# Reading a minibinder interface on ribosomal protein mL53

The target is large ribosomal subunit protein mL53 from Schizosaccharomyces.

Target sequence: MIFGYINKLSILNVNPFSKASQSAKLLLAVASKETSNSLYGLNLITSLASKDTNSKPSVEVVYKDGKKLTVDPTKMNIGRLTELIDDYSKTLKFKEMMQK

Starting binder sequence: SNNSSSSARAVLRRIIIPMGRRVLRMRERGGDPDEIDETLRELRIMLDVPSDDKEDIIEEIRRFLRESQ

Backbone model:
């Protein structure tokens, strides 16, 4: 997964026991394993689901150019979620390479 | 310090602990083997266990729970 073109990653309302939160849990694990958050300046925001709010899990990505992507993690596995997030990062990587 | 990475790791621990406790209980009491296997696959990723052997994954879960007290 490409983190170098992301400013903020928000993984909200994660339920540990819900199958609907599976891709969100795994995204959090992958993002947290990235030991160089300071190298990329990634702002990783996350929260657990509250019993009182009946909140759905959500994923929001803010890229370095300011583009925002909102994804419903309940509708896809981690592989698809990664592809959606990486699609725009690849365009930013290509633009950076062309500016050489 | 109070950076977002430290907070995210704390939330991840709050996910892993109850999942680990539940899967160990299910295994001890003869829970659904497909649910046990799926939970172990998730925990293997979350705990970054290099082995795909179920007993190695379970031992890492036990170690994590001991260290989290």
């Amino acid at each position: 997964m490409i983190f170098g073109y992301i400013n903020k990653l928000s993984i909200l309302n994660v339920n540990p026991f819900s199958k609907a939160s599976q891709s969100a849990k795994l995204l959090l694990a992958v993002a947290s394993k990235e030991t160089s958050n300071s190298l990329y300046g990634l702002n990783l925001i996350t929260s657990l689901a509250s019993k009182d709010t009946n909140s759905k899990p959500s994923v929001e990505v803010v890229y370095k150019d300011g583009k925002k992507l909102t994804v419903d993690p309940t509708k896809m596995n981690i592989g698809r979620l990664t592809e959606l997030i990486d699609d725009y990062s690849k365009t930013l990587k290509f633009k950076e390479m062309m500016q050489k | 310090s109070n950076n977002s990475s430290s907070s995210a790791r704390a939330v991840l621990r709050r996910i892993i602990i109850p999942m680990g406790r539940r899967v160990l209980r299910m295994r001890e009491r003869g829970g659904d083997p497909d649910e046990i296997d799926e939970t172990l696959r998730e925990l293997r990723i979350m705990l970054d266990v290099p082995s795909d052997d179920k007993e190695d994954i379970i031992e890492e879960i036990r170690r994590f729970l001991r260290e989290s007290q």

All structures and outcomes here are computed predictions, and none has been measured experimentally.

## The first two helices

What binding outcome is expected from Val11Thr, Arg14Ile and Glu38Ser, relative to the starting baseline? In binder helix 1, Val11 rests on target Thr46 and Leu48, and Arg14 on Leu48. Glu38, in helix 2, hydrogen-bonds to target Gln22.

Binding is likely much impaired. Thr11 and Ile14 keep the old contacts, but Ser38 only grazes target Lys19, and binder Ser4 loses a backbone hydrogen bond to target Leu44. Removing the acid at 38 may contribute, though it is not tested alone.

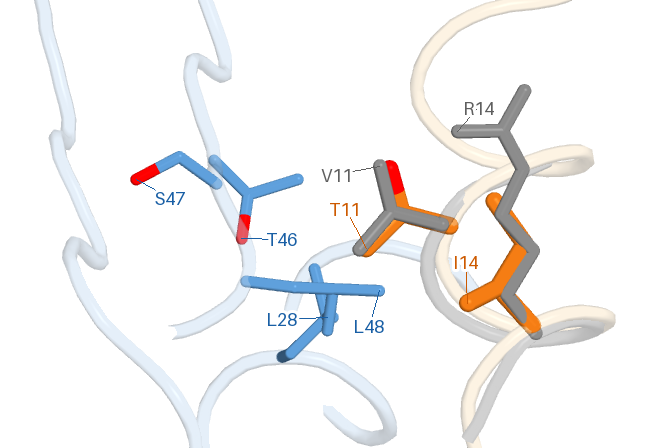
Val11Thr and Arg14Ile near target Thr46 and Leu48, with old side chains gray, new ones orange and target residues blue. The close-ups each come from a single predicted structure, whose polar contacts are dashed; the text follows the consensus of the predictions, so the two can differ.

Do Leu12Tyr, Arg14Val and Glu38Thr loosen the binder's predicted hold? Leu12 lies against target Leu28 and Ala29, Arg14 against Leu48, and Glu38 bonds to Gln22.

Yes, the modelled hold is greatly reduced. Tyr12 keeps both partners, but Val14 and Thr38 hardly reach theirs. Binder Ile15 leaves target Lys25, and Ser4 leaves target Leu44, so the bulky ring may shift helix 1.

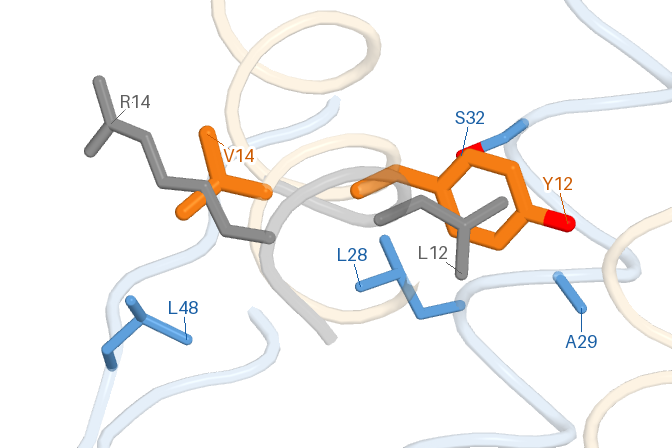
Leu12Tyr and Arg14Val near target Leu28, Ala29 and Leu48.

How do Ser5Thr, Arg22Asn and Met46Val look for binding? Ser5 has no steady partner, Arg22 leans on target Phe17, and Met46, in helix 2, covers target Lys25 and Ala29.

Very poor: predicted binding deteriorates sharply. No reliable pose emerges, so the new contacts are unknown. Shortening residues 22 and 46 plausibly removes useful packing.

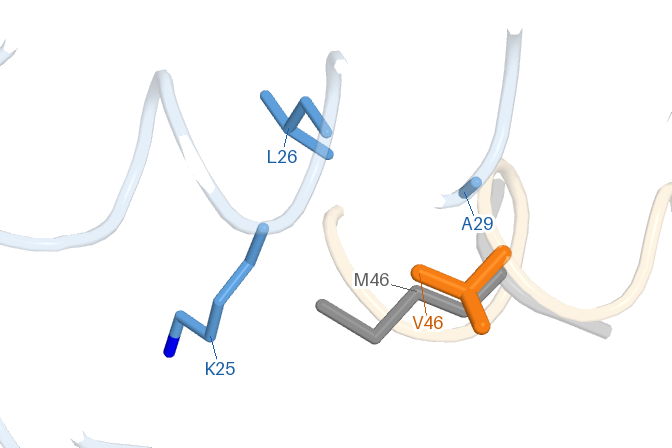
Met46Val beside target Lys25, Leu26 and Ala29.

Is the mutant with Ser5Glu, Glu38Leu and Ile45Asn predicted to bind worse than the baseline? Ser5 lacks a stable contact, Glu38 bonds to target Gln22, and Ile45, in helix 2, meets target Leu26.

Yes, far worse. Glu5 reaches target Thr35 and binder Arg9 bonds to target Ser36, but Ser4 leaves target Leu44, and Leu38 and Asn45 only skim the surface. Helix 2 probably suffers from having a hydrophobic group facing polar partners and a polar group facing leucine.

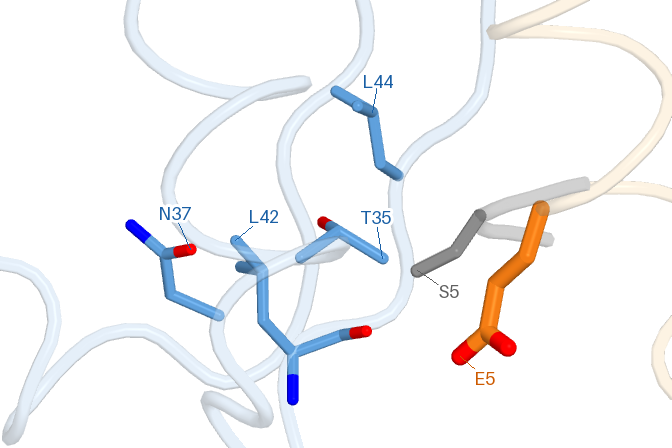
Ser5Glu near target Thr35, Leu42 and Leu44.

Should Val11Ala, Leu12Gln and Ile15Val weaken binding? Val11 touches target Thr46 and Leu48, Leu12 touches Leu28 and Ala29, and Ile15 sits among Val14, Pro16, Lys25 and Leu48.

Yes, predicted binding is far below the baseline, and the binder cannot be placed with confidence. Shrinking two side chains and making another polar probably erodes the hydrophobic face of helix 1.

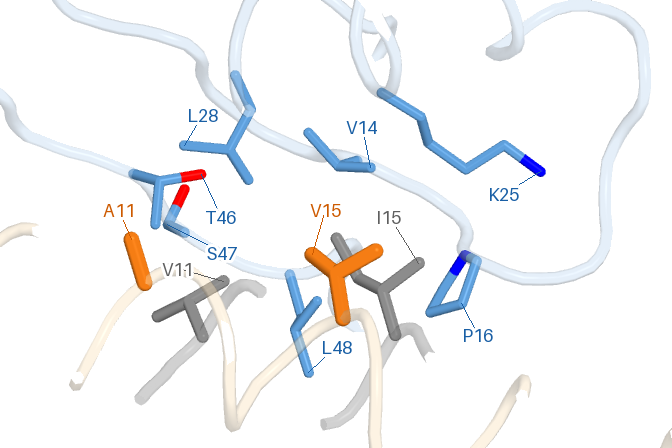
Ile15Val and Val11Ala near target Val14, Pro16, Thr46 and Leu48.

## The interface rim and outer surface

Do Ser6Ala, Arg14Ile and Pro18Ala leave predicted affinity unchanged? All lie in helix 1, where Ser6 has no steady partner, Arg14 touches target Leu48 and Pro18 touches target Phe17.

No, predicted affinity increases, and this mutant becomes the baseline. Ala6 stays free, Ile14 just brushes Leu48, Ala18 keeps Phe17, and binder Ser4 lets go of target Leu44. The contacts do not explain the gain. Alanine favors helices more than serine or proline does, so helix 1 may be steadier.

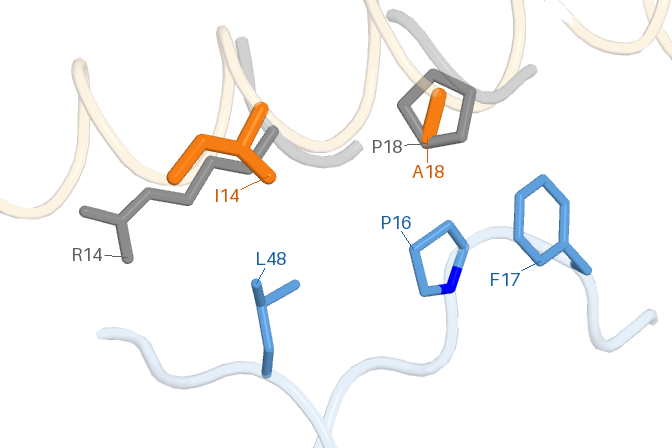
Pro18Ala and Arg14Ile near target Pro16, Phe17 and Leu48.

What is the expected outcome of Val11Phe, Glu38Asn and Glu42Lys? Val11 sits on target Thr46 and Leu48. Both glutamates bond to target Gln22, and Glu42, also in helix 2, forms a salt bridge with target Lys25.

Binding is likely much impaired, with no dependable pose. Lys42 could repel Lys25, Asn38 removes another negative charge, and the phenylalanine ring may not fit.

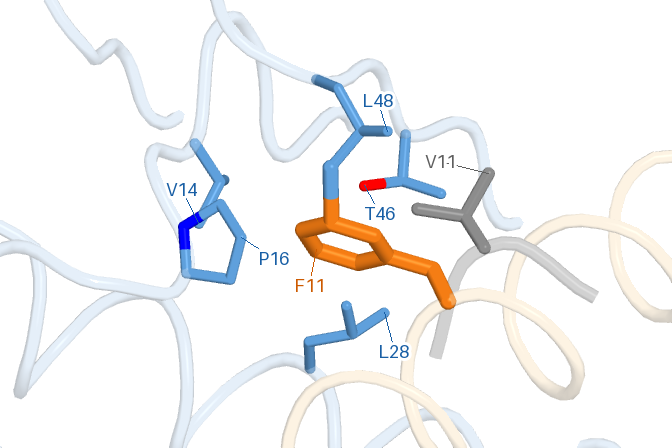
Val11Phe near target Leu28, Thr46 and Leu48.

Do Met26Arg, Asp53Ser and Glu59Ala reduce the predicted hold? These residues lie in helix 1, a loop and helix 3, respectively, and none steadily touches the target.

No, the modelled hold becomes firmer, and all three substitutions join the baseline. The new residues make no lasting target contact either, so any benefit is presumably indirect, perhaps through the binder's fold or charge distribution.

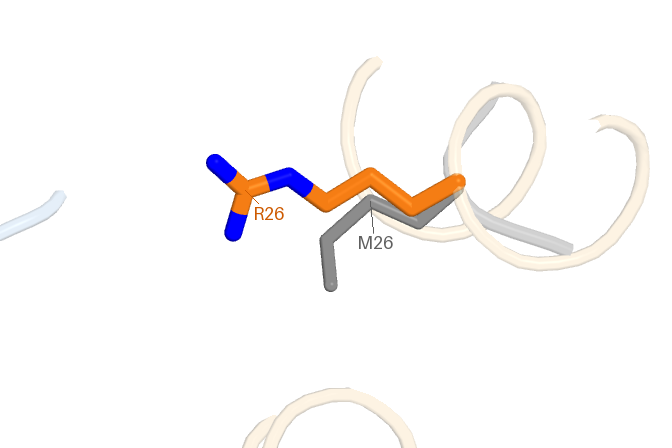
Met26Arg, with no target residue close enough to be drawn.

## The face around target Gln22 and Lys25

How do Ser5Gly, Ile15Thr and Glu42Gln look for binding? In the current baseline, Ser5 touches target Thr35 and bonds to the backbone of target Leu42. Ile15 contacts target Val14, Pro16, Lys25 and Leu48, while Glu42 pairs with Gln22 and Lys25.

Very poor, with a steep predicted decline. Gly5 loses both partners, Thr15 loses Val14 and Leu48, and Gln42 trades the salt bridge for a hydrogen bond. Binder Arg9 also loses its bond to target Thr35. Added packing by binder Ile14 and Ala18 apparently cannot offset these losses.

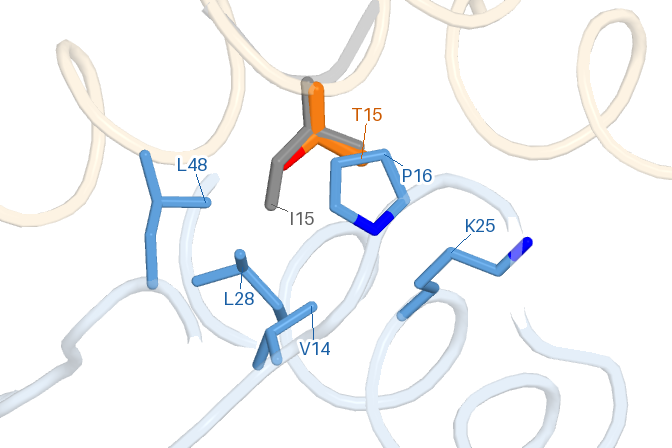
Ile15Thr among target Val14, Pro16, Lys25 and Leu48.

Is the Ile15Lys, Glu38Lys and Glu42Lys mutant expected to bind worse? Ile15 occupies a largely hydrophobic site, and the glutamates bond to target Gln22, with Glu42 also pairing with Lys25.

Yes, far worse, and no convincing pose is found. Positive charges probably suit neither the hydrophobic site nor the neighborhood of target Lys25.

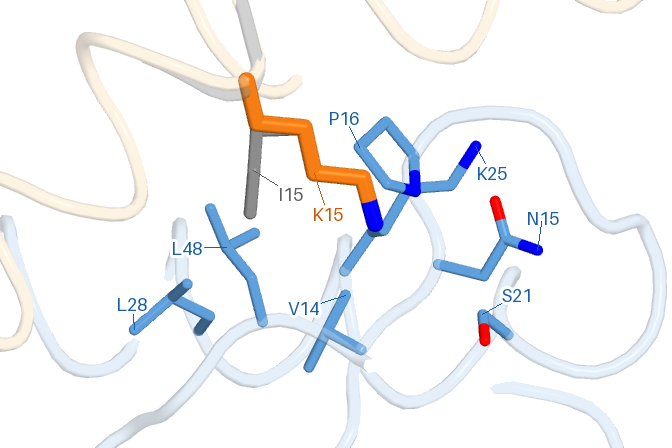
Ile15Lys laid onto the earlier design's pose, near target Val14, Pro16, Lys25 and Leu48.

Should Arg22Lys, Glu38Asp and Asp48Arg weaken binding? Arg22 rests on target Phe17, Glu38 bonds to target Gln22, and loop residue Asp48 forms a salt bridge with target Lys33.

No, predicted binding is about the same, and the baseline stays. Lys22 keeps Phe17, and Asp38 finds a salt bridge with target Lys19. Arg48 lies along Lys33 and bonds to the backbone of target Ala29. These new interactions may compensate for those lost.

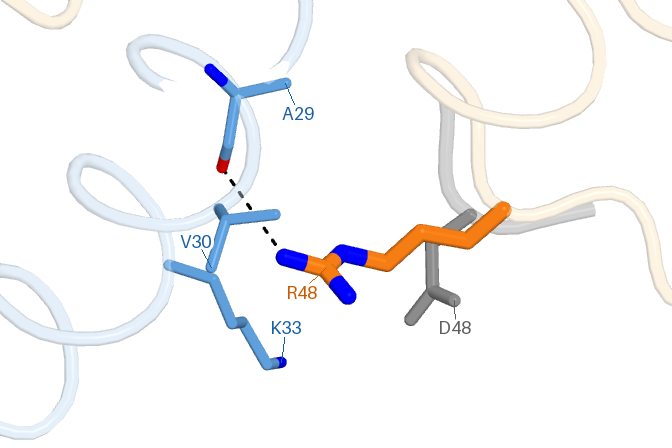
Asp48Arg near target Ala29 and Lys33.

Do Ala8Gly, Leu12Ile and Glu38Arg leave affinity intact? Ala8, in helix 1, touches target Leu44, Leu12 touches Leu28 and Ala29, and Glu38 bonds to Gln22.

No, predicted affinity drops greatly. Ile12 keeps its partners, but Gly8 makes only glancing contacts and Arg38 lies against target Lys19. Binder Ser4, Arg9 and Ile15 lose target Asn43, Thr35 and Val14, respectively. Glycine may loosen the helix, while arginine brings like charges together.

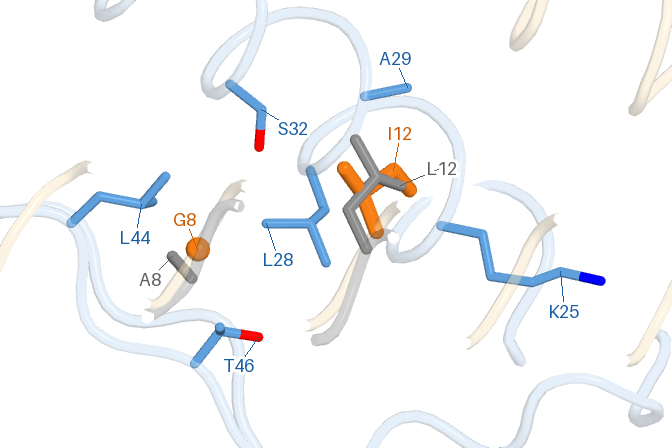
Leu12Ile and Ala8Gly near target Leu28, Ala29 and Leu44.

What binding outcome is expected from Ala18Val, Arg22Glu and Glu42Phe? Ala18 and Arg22 both touch target Phe17, and Glu42 engages target Gln22 and Lys25.

Binding is likely much impaired. Val18 adds target Pro16, Glu22 keeps Phe17, and Phe42 lies on target Lys25 and Leu26. Binder Ser5 and Arg9 lose their hydrogen bonds. The ring's packing seems a poor substitute for an acid, though the other substitutions may share the cost.

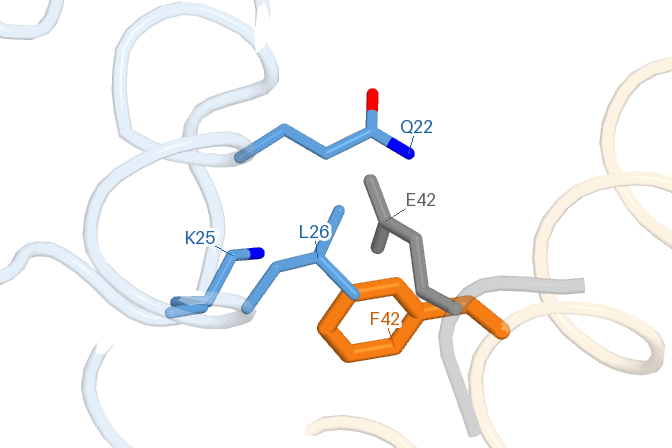
Glu42Phe beside target Gln22, Lys25 and Leu26.

Do Glu42Gln, Ile45Leu and Met46Trp loosen the predicted hold? Along helix 2, Glu42 pairs with target Gln22 and Lys25, Ile45 meets Leu26, and Met46 covers Lys25 and Ala29.

Yes, the modelled hold is greatly reduced, leaving no trustworthy pose. Gln42 removes a charge, and tryptophan may be too bulky where flexible methionine fits.

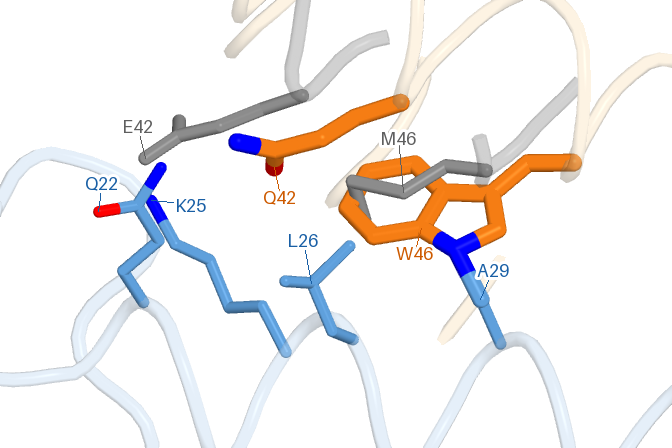
Met46Trp and Glu42Gln near target Gln22, Lys25, Leu26 and Ala29.

How do Asn3His, Val11Thr and Glu42Asp look for binding? Asn3, early in helix 1, has no steady partner. Val11 touches target Thr46 and Leu48, and Glu42 engages Gln22 and Lys25.

Unremarkable: predicted binding is essentially unchanged, so the baseline stands. His3 stays free, and Thr11, shaped like valine, keeps both contacts. Asp42 bonds to Gln22 and touches target Leu26 but lacks the salt bridge, while binder Glu38 switches from target Gln22 to Lys19. Keeping negative charge here may matter more than the exact pairing.

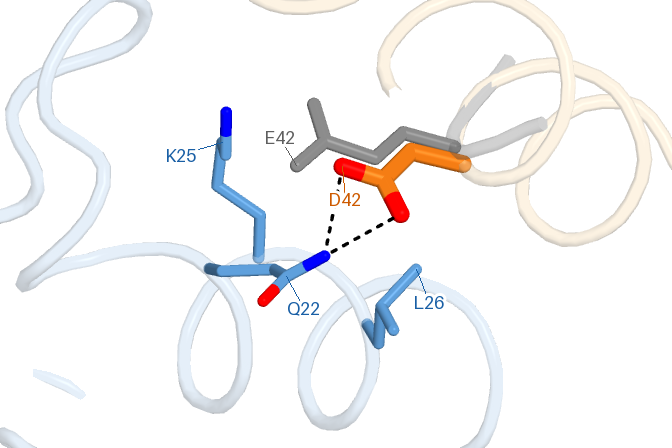
Glu42Asp beside target Gln22, Lys25 and Leu26.

## Leu12 and the N-terminal end

Is the Ser1Ala, Leu12Ala and Asp48Arg mutant predicted to bind worse? Terminal Ser1 touches target Asn43, Leu12 touches Leu28 and Ala29, and Asp48 pairs with Lys33.

Yes, worse. Ala1 loses its contact, Ala12 reaches only Leu28, and Arg48 touches Lys33 without a salt bridge. Binder Ile15 and Met19 lose target Lys25 and Pro16, respectively. Since Arg48 was tolerated earlier, reduced packing at 12 is a reasonable suspect.

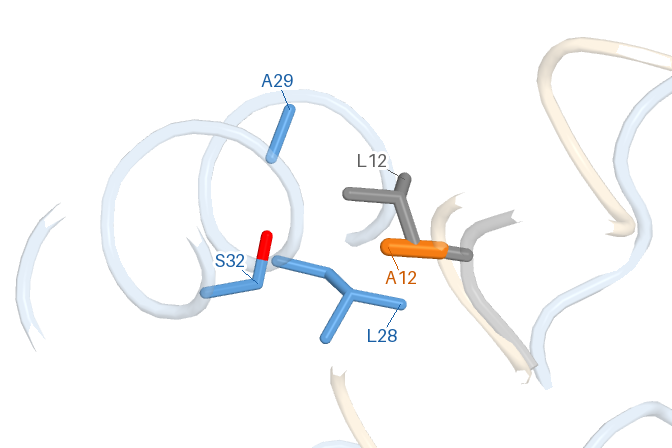
Leu12Ala near target Leu28, Ala29 and Ser32.

Should Val11Ser, Leu12Lys and Ile15Leu weaken binding? The original residues form a hydrophobic strip across target Val14, Pro16, Lys25, Leu28, Ala29, Thr46 and Leu48.

Yes, predicted binding is far weaker. Ser11 bonds to Thr46 but leaves Leu48, Lys12 keeps leucine's partners, and Leu15 loses Val14 and Leu48. Binder Ser5 and Arg9 also lose their hydrogen bonds. The strip probably depends on shape as well as hydrophobicity.

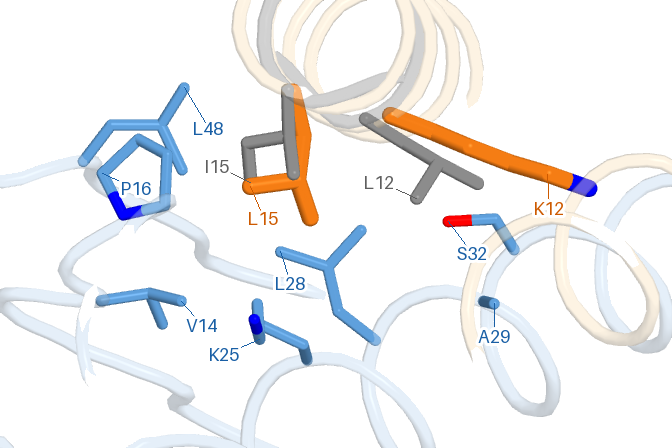
Ile15Leu and Leu12Lys near target Val14, Pro16, Leu28 and Ala29.

Do Ser5Ile, Arg9Ser and Glu42Trp leave affinity intact? Ser5 bonds to the backbone of target Leu42, Arg9 in helix 1 bonds to target Thr35, and Glu42 engages Gln22 and Lys25.

No, predicted affinity falls sharply. Ile5 only grazes Thr35, and Ser9 has no steady partner. Trp42 lies on target Lys25 and Leu26, while binder Met46 and Ile45 lose those respective contacts. The large ring may displace its neighbors, compounding the loss of polar bonds.

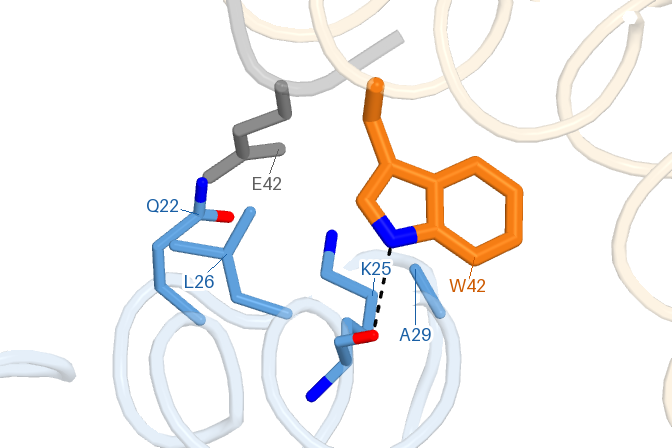
Glu42Trp near target Gln22, Lys25, Leu26 and Ala29.

## What this target wants from a binder

The best design carries Ser6Ala, Arg14Ile, Pro18Ala, Met26Arg, Asp53Ser and Glu59Ala. It has a confidently modelled interface and is predicted to bind far better than the start.

Final binder sequence: SNNSSASARAVLRIIIIAMGRRVLRRRERGGDPDEIDETLRELRIMLDVPSDSKEDIIAEIRRFLRESQ

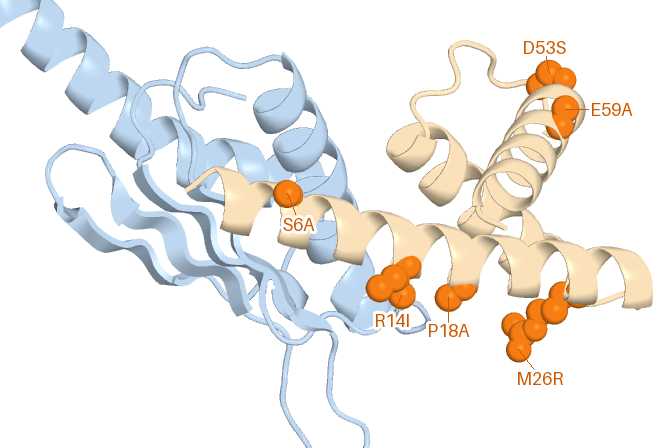
The final complex, with the target pale blue, the binder pale orange and side chains that differ from the start as orange spheres.

Every mutant combines substitutions, so preferences at single positions are inferences. On binder helix 1, the predictions favor a hydrophobic strip: Ala8 on target Leu44, valine or similarly shaped threonine at 11 on Thr46 and Leu48, Leu12 on Leu28 and Ala29, and Ile15 among Val14, Pro16, Lys25 and Leu48. Binder Met19 extends it over target Pro16 and Lys25, while Ala18 and a long side chain at 22, arginine or lysine, cover target Phe17. Binder Ser4, Ser5 and Arg9 add hydrogen bonds at the N-terminal end.

On helix 2, the predictions favor acids at 38 and 42, facing target Lys19, Gln22 and Lys25, with Ile45 and Met46 covering target Leu26, Lys25 and Ala29. Binder position 48 appears more flexible.

They disfavor neutral or positive residues at 38 and 42, replacements for Leu12 or Ile15, glycine at 5 or 8, and aromatic rings at 11, 12, 42 or 46. The predicted gains come with the central contacts preserved, from substitutions at the rim or away from the target.